# Editing a nanobody against a Bordetella pertussis FecR family protein

Target, a FecR family protein from Bordetella pertussis: MADASTGVGERRQIVPGPGVRLVLASDSAVRLRIDATRRAIALLRGEMLVDVHSGAAQPALQVDTGYGMALAEQARFGVCRAGGSARIGVYAGSVQVASAPHAPWHRGEAGESLRLD

Starting nanobody, numbered sequentially along the chain: EVQLQASGGGLVQAGGSLRLSCAASGRTSSLSTTAWFRQAPGKEREFVTAINLWTGTTSYTDSVKGRFTISRDNAKNTVYLEMNSLKPEDTAVYYCATDRLGLYGEDDLDGDVDYWGQGTQVTVSS

Modelled complex:
Amino acid sequence: MADASTGVGERRQIVPGPGVRLVLASDSAVRLRIDATRRAIALLRGEMLVDVHSGAAQPALQVDTGYGMALAEQARFGVCRAGGSARIGVYAGSVQVASAPHAPWHRGEAGESLRLD
Amino acid sequence: EVQLQASGGGLVQAGGSLRLSCAASGRTSSLSTTAWFRQAPGKEREFVTAINLWTGTTSYTDSVKGRFTISRDNAKNTVYLEMNSLKPEDTAVYYCATDRLGLYGEDDLDGDVDYWGQGTQVTVSS
């Protein structure tokens, strides 16, 4: 069950908690679990832009892309699901990604794009 | 869909050890956390321990710290619970559970679990 979604052609800005801002693009859906001890988002379909800024003692933001996990503390990045994969585009800061729990983590810096499948 | 199969329960004397397994099958790539809960006769189900499948971070309820160890084998989609120095108070049906967004203790019980396994009985005799 999605906590927030958009229809075709709709965009929606969400501030689900301190230091996290999302923009959902067309035909997108997310689940959210953000509280004092955890910051987690699952992208169920579509595309979103994520802006995360972590203060002291805040956990890294976890983003389940459907094809792997992204972790970020200070970053602006996009996540897009299409064609059996996820693409992550980093606009500022850095993001760590892994395609599976046992897979190696890779860091993406501003200007880089990463694929998870 | 995800299916969870808990196994490894049994009857053991106080001070003994058991190893429980929770094997996941189905669409497991989106799972974040696996946890163990237990329910003793006449009591409410309670959180025991959890492990984040991506980071390996663990948590334990106070009554089992130092005696129980949760671990993972992500290649086999299996989480283990090593139970040592067992006490009669540990007697319960043990359930594994999983969630896409994380399970971190007793406050996460009903609203946060996506999938429950069947229980496995652990009985500790004095």
């Amino acid at each position: 069950m999605a906590d927030a979604s958009t229809g075709v052609g709709e965009r929606r800005q969400i501030v689900p908690g301190p230091g996290v801002r999302l923009v959902l693009a067309s035909d997108s859906a997310v689940r959210l679990r953000i509280d004092a001890t955890r910051r987690a988002i699952a992208l169920l379909r579509g595309e979103m832009l994520v802006d995360v800024h972590s203060g002291a003692a805040q956990p890294a933001l976890q983003v389940d892309t459907g094809y792997g996990m992204a972790l970020a503390e200070q970053a602006r990045f996009g996540v897009c699901r299409a064609g059996g994969s996820a693409r992550i585009g980093v606009y500022a800061g850095s993001v760590q990604v892994a395609s599976a729990p046992h897979a190696p983590w890779h860091r993406g810096e501003a200007g880089e794009s990463l694929r998870l499948d | 869909e995800v299916q969870l199969q808990a196994s490894g329960g049994g009857l053991v004397q106080a001070g003994g050890s058991l190893r429980l397994s929770c094997a996941a099958s189905g669409r497991t790539s989106s799972l974040s956390t696996t946890a163990w809960f237990r329910q003793a006769p006449g009591k409410e189900r309670e959180f025991v321990t959890a492990i984040n499948l991506w980071t390996g971070t663990t948590s334990y309820t106070d009554s089992v710290k130092g005696r129980f160890t949760i671990s993972r084998d992500n290649a086999k989609n299996t989480v283990y619970l090593e139970m040592n120095s067992l006490k009669p108070e540990d007697t319960a049906v043990y359930y594994c559970a999983t969630d896409r967004l994380g399970l971190y203790g007793e406050d996460d019980l009903d609203g946060d679990v996506d999938y429950w396994g069947q229980g496995t009985q652990v009985t500790v005799s004095s």

All structures and binding changes below were computed from predicted interfaces, not measured.

## W54->Y/L109->F

W54 in CDR2 lay against target G68, M69, A98, S99, A100, P101 and W105, while L109 in CDR3 had no stable contact. The variant was predicted to strengthen binding and became the incumbent. Y54 kept that largely nonpolar patch except S99, and F109 stayed free. Binder L53 and framework N74 gained contacts at target P101 and H102, though binder L101 left target R33. The smaller ring may have let CDR2 settle closer.

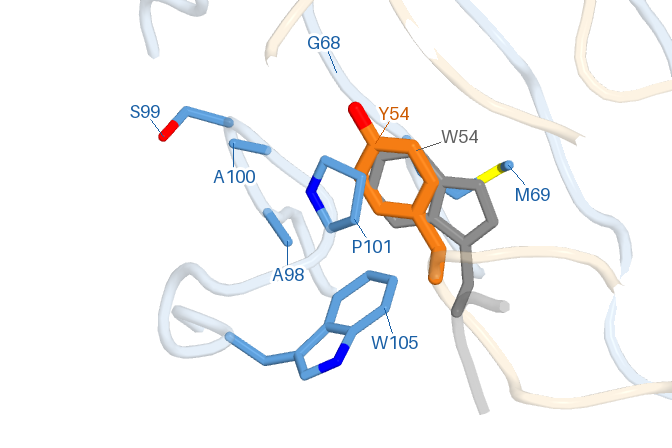
W54->Y beside target M69, P101 and W105, with the old side chain gray, the new one orange and target residues blue. Here and below, any dashes link polar atoms that lie close in one sampled model; the text goes by what most predictions agree on, which may be fewer bonds.

## S29->E/L103->D

S29 in CDR1 grazed target S99, A100 and P101; L103 in CDR3 had no consistent partner. Together the edits were predicted to weaken binding, and were dropped. E29 remained peripheral, while D103 and binder R100 gained backbone hydrogen bonds with target R38 and D64, respectively. These added contacts did not explain the loss.

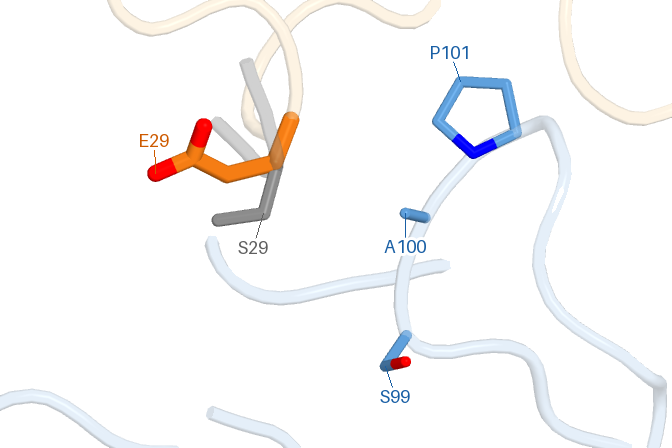
S29->E near target S99, A100 and P101.

## Y54->E/D99->F

Y54 covered the target patch around M69 and W105, and D99 in CDR3 formed a salt bridge with target R31. This pair was predicted to weaken binding sharply, leaving the incumbent in place. No reliable pose emerged. A carboxylate would probably suit the nonpolar patch poorly, although F99 could also have contributed.

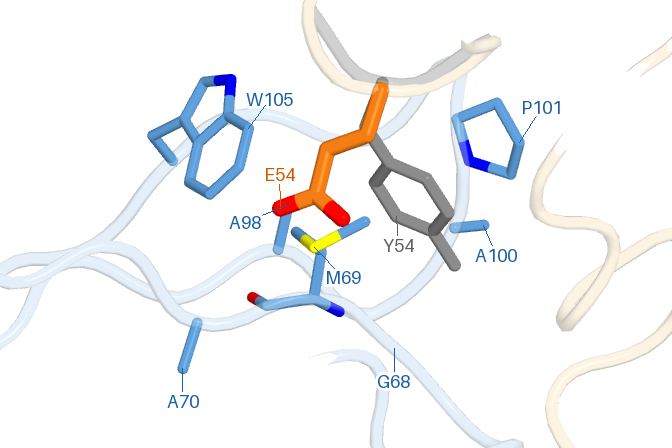
Y54->E, overlaid on the incumbent's pose, among target M69, P101 and W105.

## S29->Y/D99->T

S29 only skimmed target S99 through P101, whereas D99 paired with target R31. The edits were predicted to strengthen binding, and both were carried forward. Y29 rested on target G66 and Y67, T99 merely brushed target R31, and binder R100 gained packing against target A42 and D64. The new packing plausibly outweighed the lost salt bridge.

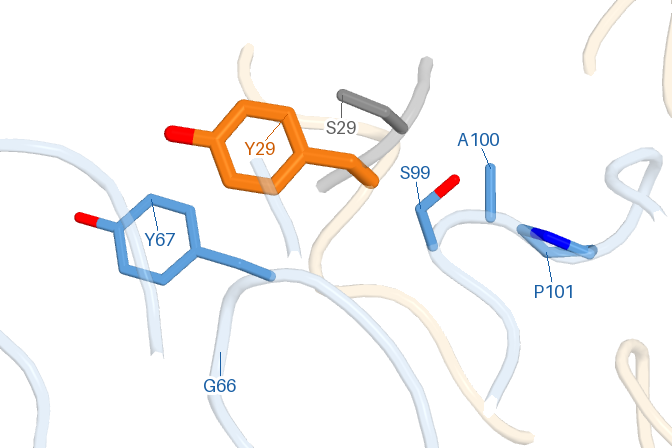
S29->Y with target G66, Y67 and S99 through P101.

## L31->I/G105->D

Binder L31 in CDR1 lightly touched target P101, and G105 in CDR3 made no lasting contact. Predicted to weaken binding, the variant was set aside. I31 kept the light touch and D105 found no partner, so the contacts offered no explanation. Replacing glycine may have restricted the loop.

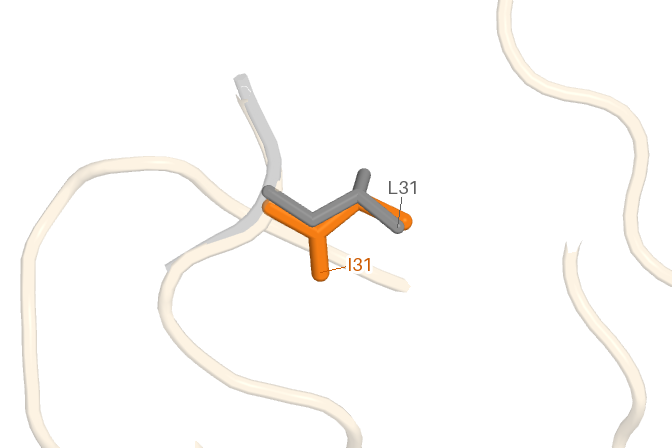
L31->I, with no target residue near enough to draw.

## S32->A/Y104->D

S32 in CDR1 grazed target D64 and M69, and Y104 in CDR3 grazed target R38. This combination was predicted to strengthen binding and took over as incumbent. A32 stayed marginally in touch with target M69, while D104 hydrogen-bonded to target Q62. Trading a loosely placed ring for a defined polar contact may have helped, though A32's share was not isolated.

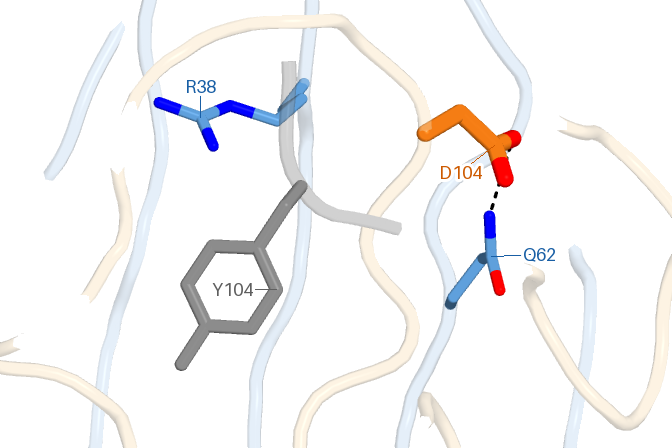
Y104->D near target R38 and Q62, with the old binder overlaid on the new pose.

## Y54->F/L103->S

Y54 occupied its usual patch, and L103 by now leaned on target R33. The variant was predicted to weaken binding substantially and was discarded. F54 retained the tyrosine's packing partners, but S103 only skirted target R38 and Q62. Losing leucine's packing against the arginine was one likely cost, and the missing tyrosine hydroxyl was possibly another.

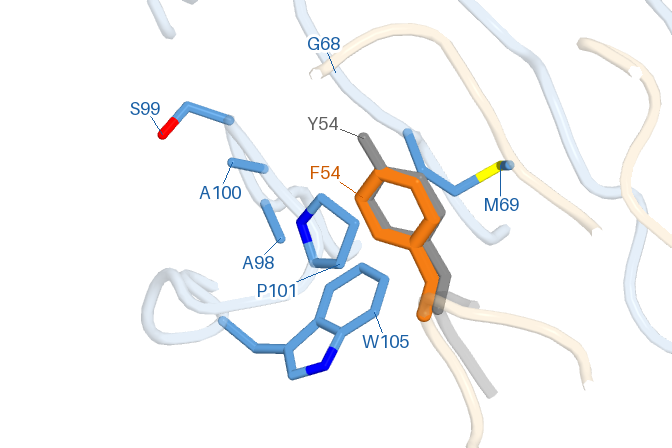
Y54->F against target M69, P101 and W105.

## L53->F/Y54->L

These CDR2 neighbors both rested on target P101, with Y54 extending to target M69 and W105. Moving the aromatic ring one position earlier was predicted to weaken binding greatly, so the incumbent stayed. The complex could not be placed with confidence. Perhaps leucine covered the patch too poorly, or F53 crowded the proline.

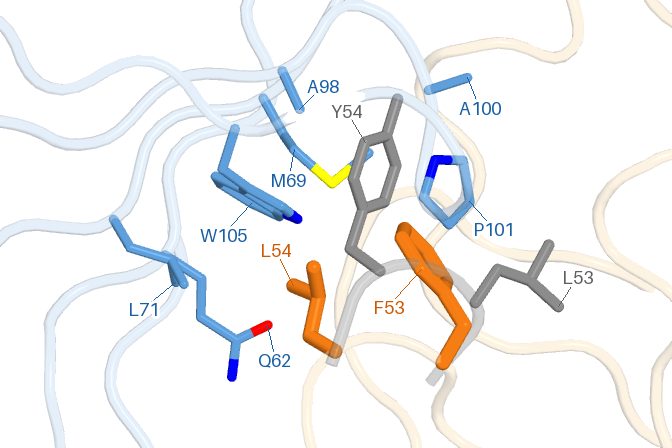
L53->F/Y54->L with target Q62, M69, P101 and W105.

## Y54->W/L101->Y

Y54 sat on the nonpolar patch, while binder L101 in CDR3 lay against target R31, A40 and I41. The edits were predicted to weaken binding severely, and neither was kept. No dependable pose was found. Since the starting design had accommodated W54, the bulkier, more polar Y101 was the likelier source of disruption.

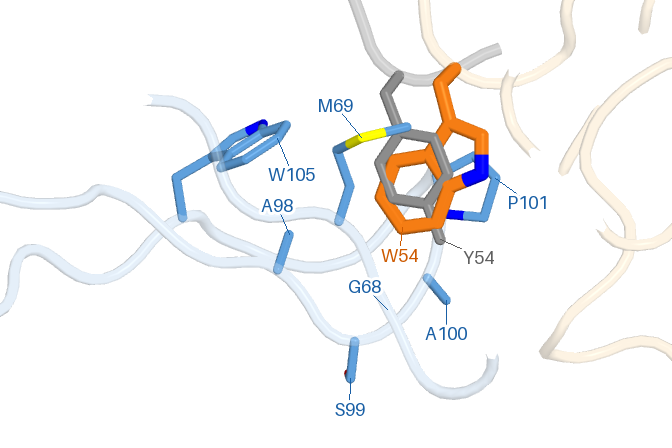
Y54->W beside target M69, P101 and W105.

## L53->M/D114->N

L53 contacted target P101, and D114 in CDR3 made a salt bridge with target R31. Predicted to weaken binding markedly, this variant was rejected. M53 still met the proline, but neutral N114 lost its partner. Binder D112 shifted its salt bridge from target R33 to R31 and lost its backbone hydrogen bond there, while binder D104 released target Q62. Removing one acid may have unsettled the wider polar network.

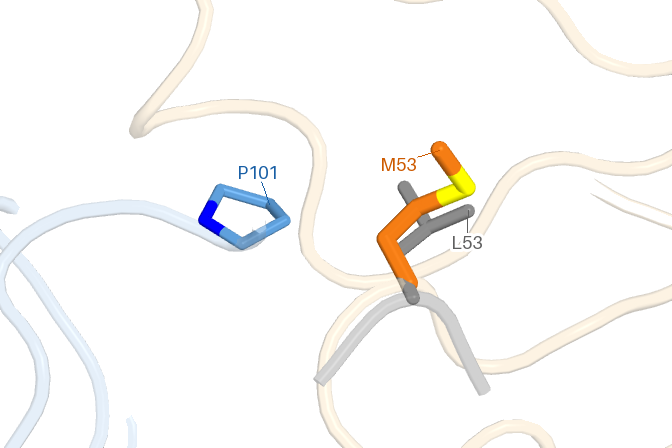
L53->M next to target P101.

## T55->S/D104->T

Both residues faced target Q62, T55 in CDR2 with a glancing contact and D104 with a hydrogen bond. The pair was predicted to weaken binding considerably, and the incumbent held. Neither replacement engaged the target steadily, and binder Y54 slipped off target G68. New contacts from binder L103 to target A40 and binder D108 to target R38 apparently could not compensate.

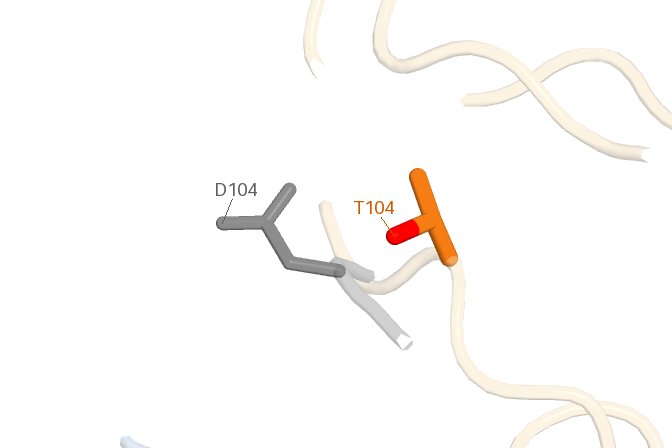
D104->T, with the old binder overlaid on the new pose and no target residue near enough to draw.

## Y54->I/G102->L

Y54 spanned the nonpolar patch, and G102 in CDR3 lay just within reach of target A40, Q62 and M69. The variant was predicted to weaken binding drastically and went no further. Its pose was uncertain. Isoleucine may have lacked the necessary flat surface, and leucine may not have fitted where glycine had been.

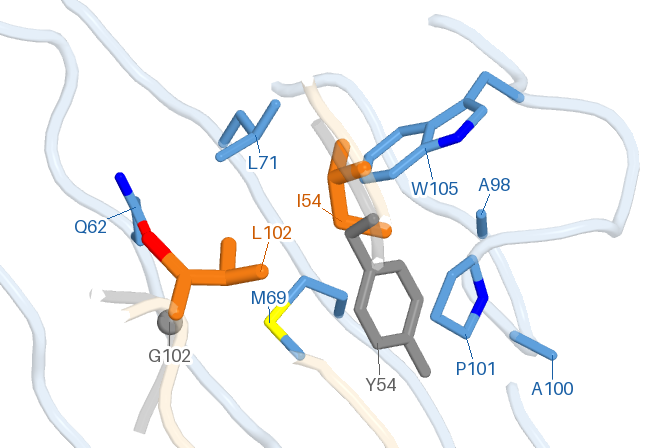
Y54->I/G102->L with target Q62, M69, L71 and W105.

## L53->M/R100->Y

L53 rested on target P101. R100 in CDR3 lay along target A42, L44 and D64, hydrogen-bonding to the L43 backbone and forming a salt bridge with D64, despite the target's nearby R81. These edits were predicted to weaken binding and were not retained. M53 preserved its contact, but Y100 reached only target L44. Arginine's interactions seemed worth more than relief from the like charge.

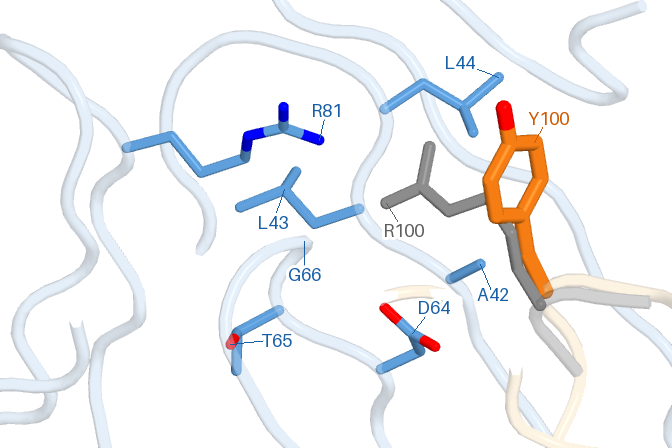
R100->Y among target A42, L43, L44, D64 and R81.

## Y54->W/D110->E

Y54 covered the patch around target M69, while D110 in CDR3 had no regular partner. The combination was predicted to weaken binding, leaving the incumbent unchanged. W54 regained target S99 and E110 stayed free, but binder L53 lost target P101 and binder R100 lost its packing on target D64. The larger ring may have held other residues away from the surface.

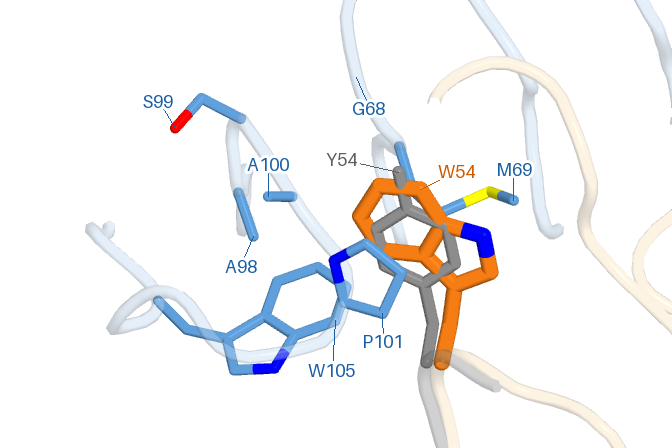
Y54->W with target M69, S99, P101 and W105.

## Y29->S/Y54->W

Y29 lay against target Y67, and Y54 against the nonpolar patch. Restoring both starting residues was predicted to weaken binding, so the tyrosines stayed. S29 only brushed target G66. W54 reached target S99 and binder L101 gained target L32, but binder L53, N74 and R100 lost packing on target P101, H102 and D64, respectively. The recurring losses suggested that tryptophan's wider footprint came at a cost elsewhere.

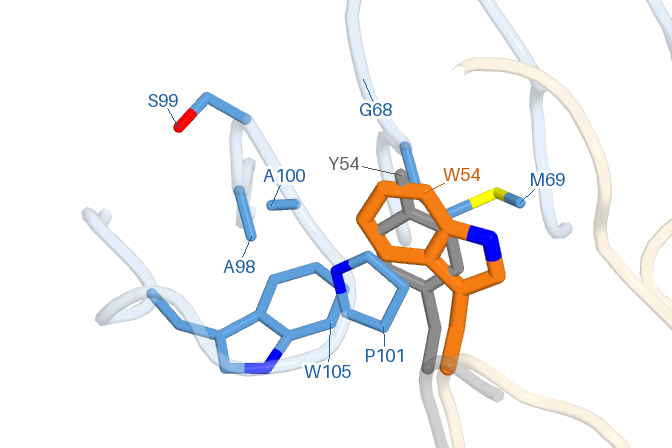
Y54->W against target G68, M69, S99 and W105.

## L31->I/E106->A

Binder L31 grazed target P101, and E106 in CDR3 had no persistent contact. The variant was predicted to strengthen binding and became the incumbent. I31 still grazed the proline and A106 just reached target R38. Binder R100 lost its hydrogen bond to target L43, and binder L101 left target R31, so the contacts did not account for the gain. Because I31 had fared worse alongside D105, A106 may have been the useful edit, although the backgrounds differed.

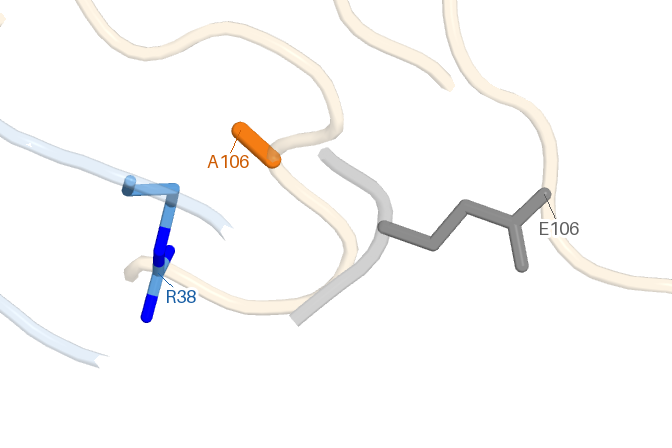
E106->A near target R38.

## I31->Y/T99->K

Binder I31 and T99 made only faint contact with target P101 and R31, respectively. Enlarging both was predicted to weaken binding sharply, and the edits were dropped. Y31 found no steady partner, and K99 brought a positive charge near target R33. Binder R100 recovered its hydrogen bond to target L43, but binder R100, L103 and D104 lost target A42, R38 and Q62, respectively. Charge repulsion may have shifted CDR3.

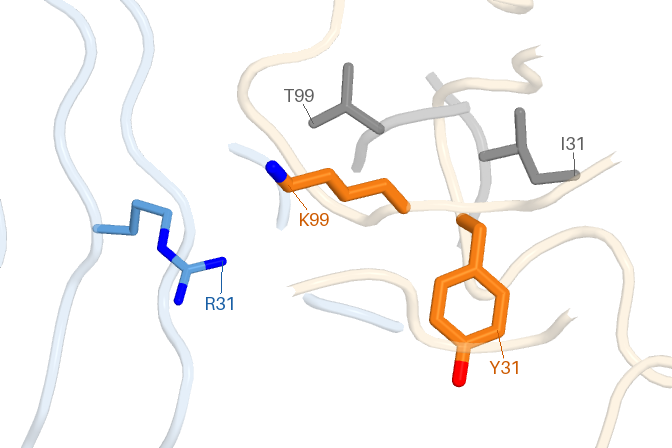
I31->Y/T99->K with target R31.

## Y29->F/L101->F

Y29 rested on target Y67, and binder L101 on target A40, I41 and A42. The two phenylalanines were predicted to weaken binding and were not adopted. F29 kept its partner, while F101 added target R31, L32 and R33, so lost packing was no explanation. Crowding at position 101 or the missing hydroxyl at 29 may have mattered.

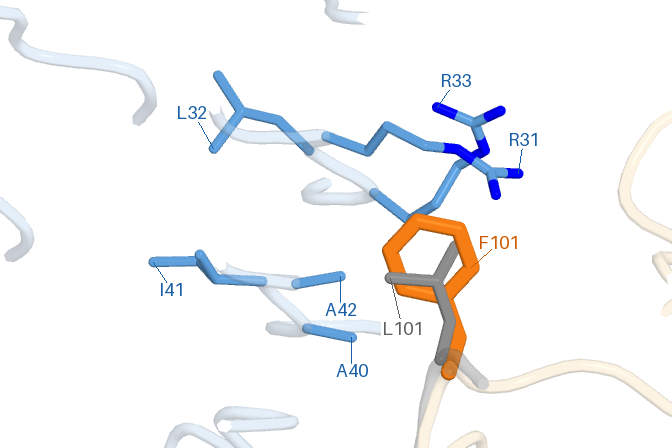
L101->F beside target R31 through R33 and A40 through A42.

## The final design and what the predictions favored

The best design came from L31->I/E106->A. In all it carried S29->Y/L31->I/S32->A/W54->Y/D99->T/Y104->D/E106->A/L109->F, which together were predicted to strengthen binding greatly over the start, with a confidently modelled interface.

Final nanobody: EVQLQASGGGLVQAGGSLRLSCAASGRTYSIATTAWFRQAPGKEREFVTAINLYTGTTSYTDSVKGRFTISRDNAKNTVYLEMNSLKPEDTAVYYCATTRLGLDGADDFDGDVDYWGQGTQVTVSS

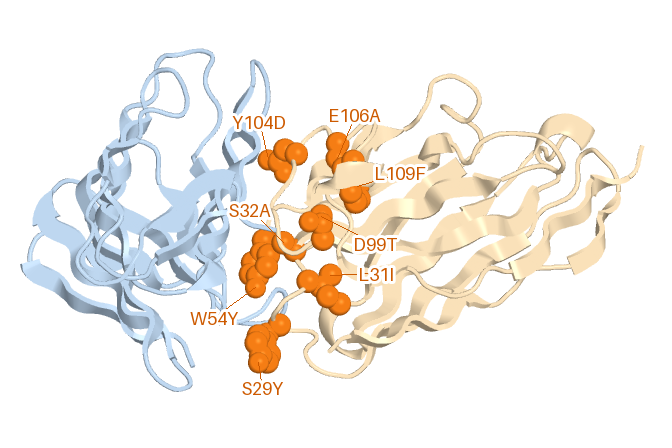
The final complex, with the target pale blue, the binder pale orange and side chains that differ from the start as orange spheres.

Because edits came in pairs, preferences at single positions remained inferences. The predictions favored tyrosine at binder position 54, on target M69, A98, A100, P101 and W105, and at 29, on target Y67. Binder L53 and N74 added packing around target P101.

In CDR3 they favored arginine at 100 for target D64, and leucines at 101 and 103 for the target strands bearing A40 through A42, R33 and R38. Acids at binder 112 and 114 matched target R33 and R31, while binder D104 and N52 supplied hydrogen bonds to target Q62.

The predictions disfavored variants that replaced binder Y54, especially with a nonaromatic residue, enlarged positions 101 or 102, made 103 polar, removed the charge at 100, 104 or 114, or placed a bulky or positive side chain at 99 beside the target's arginines.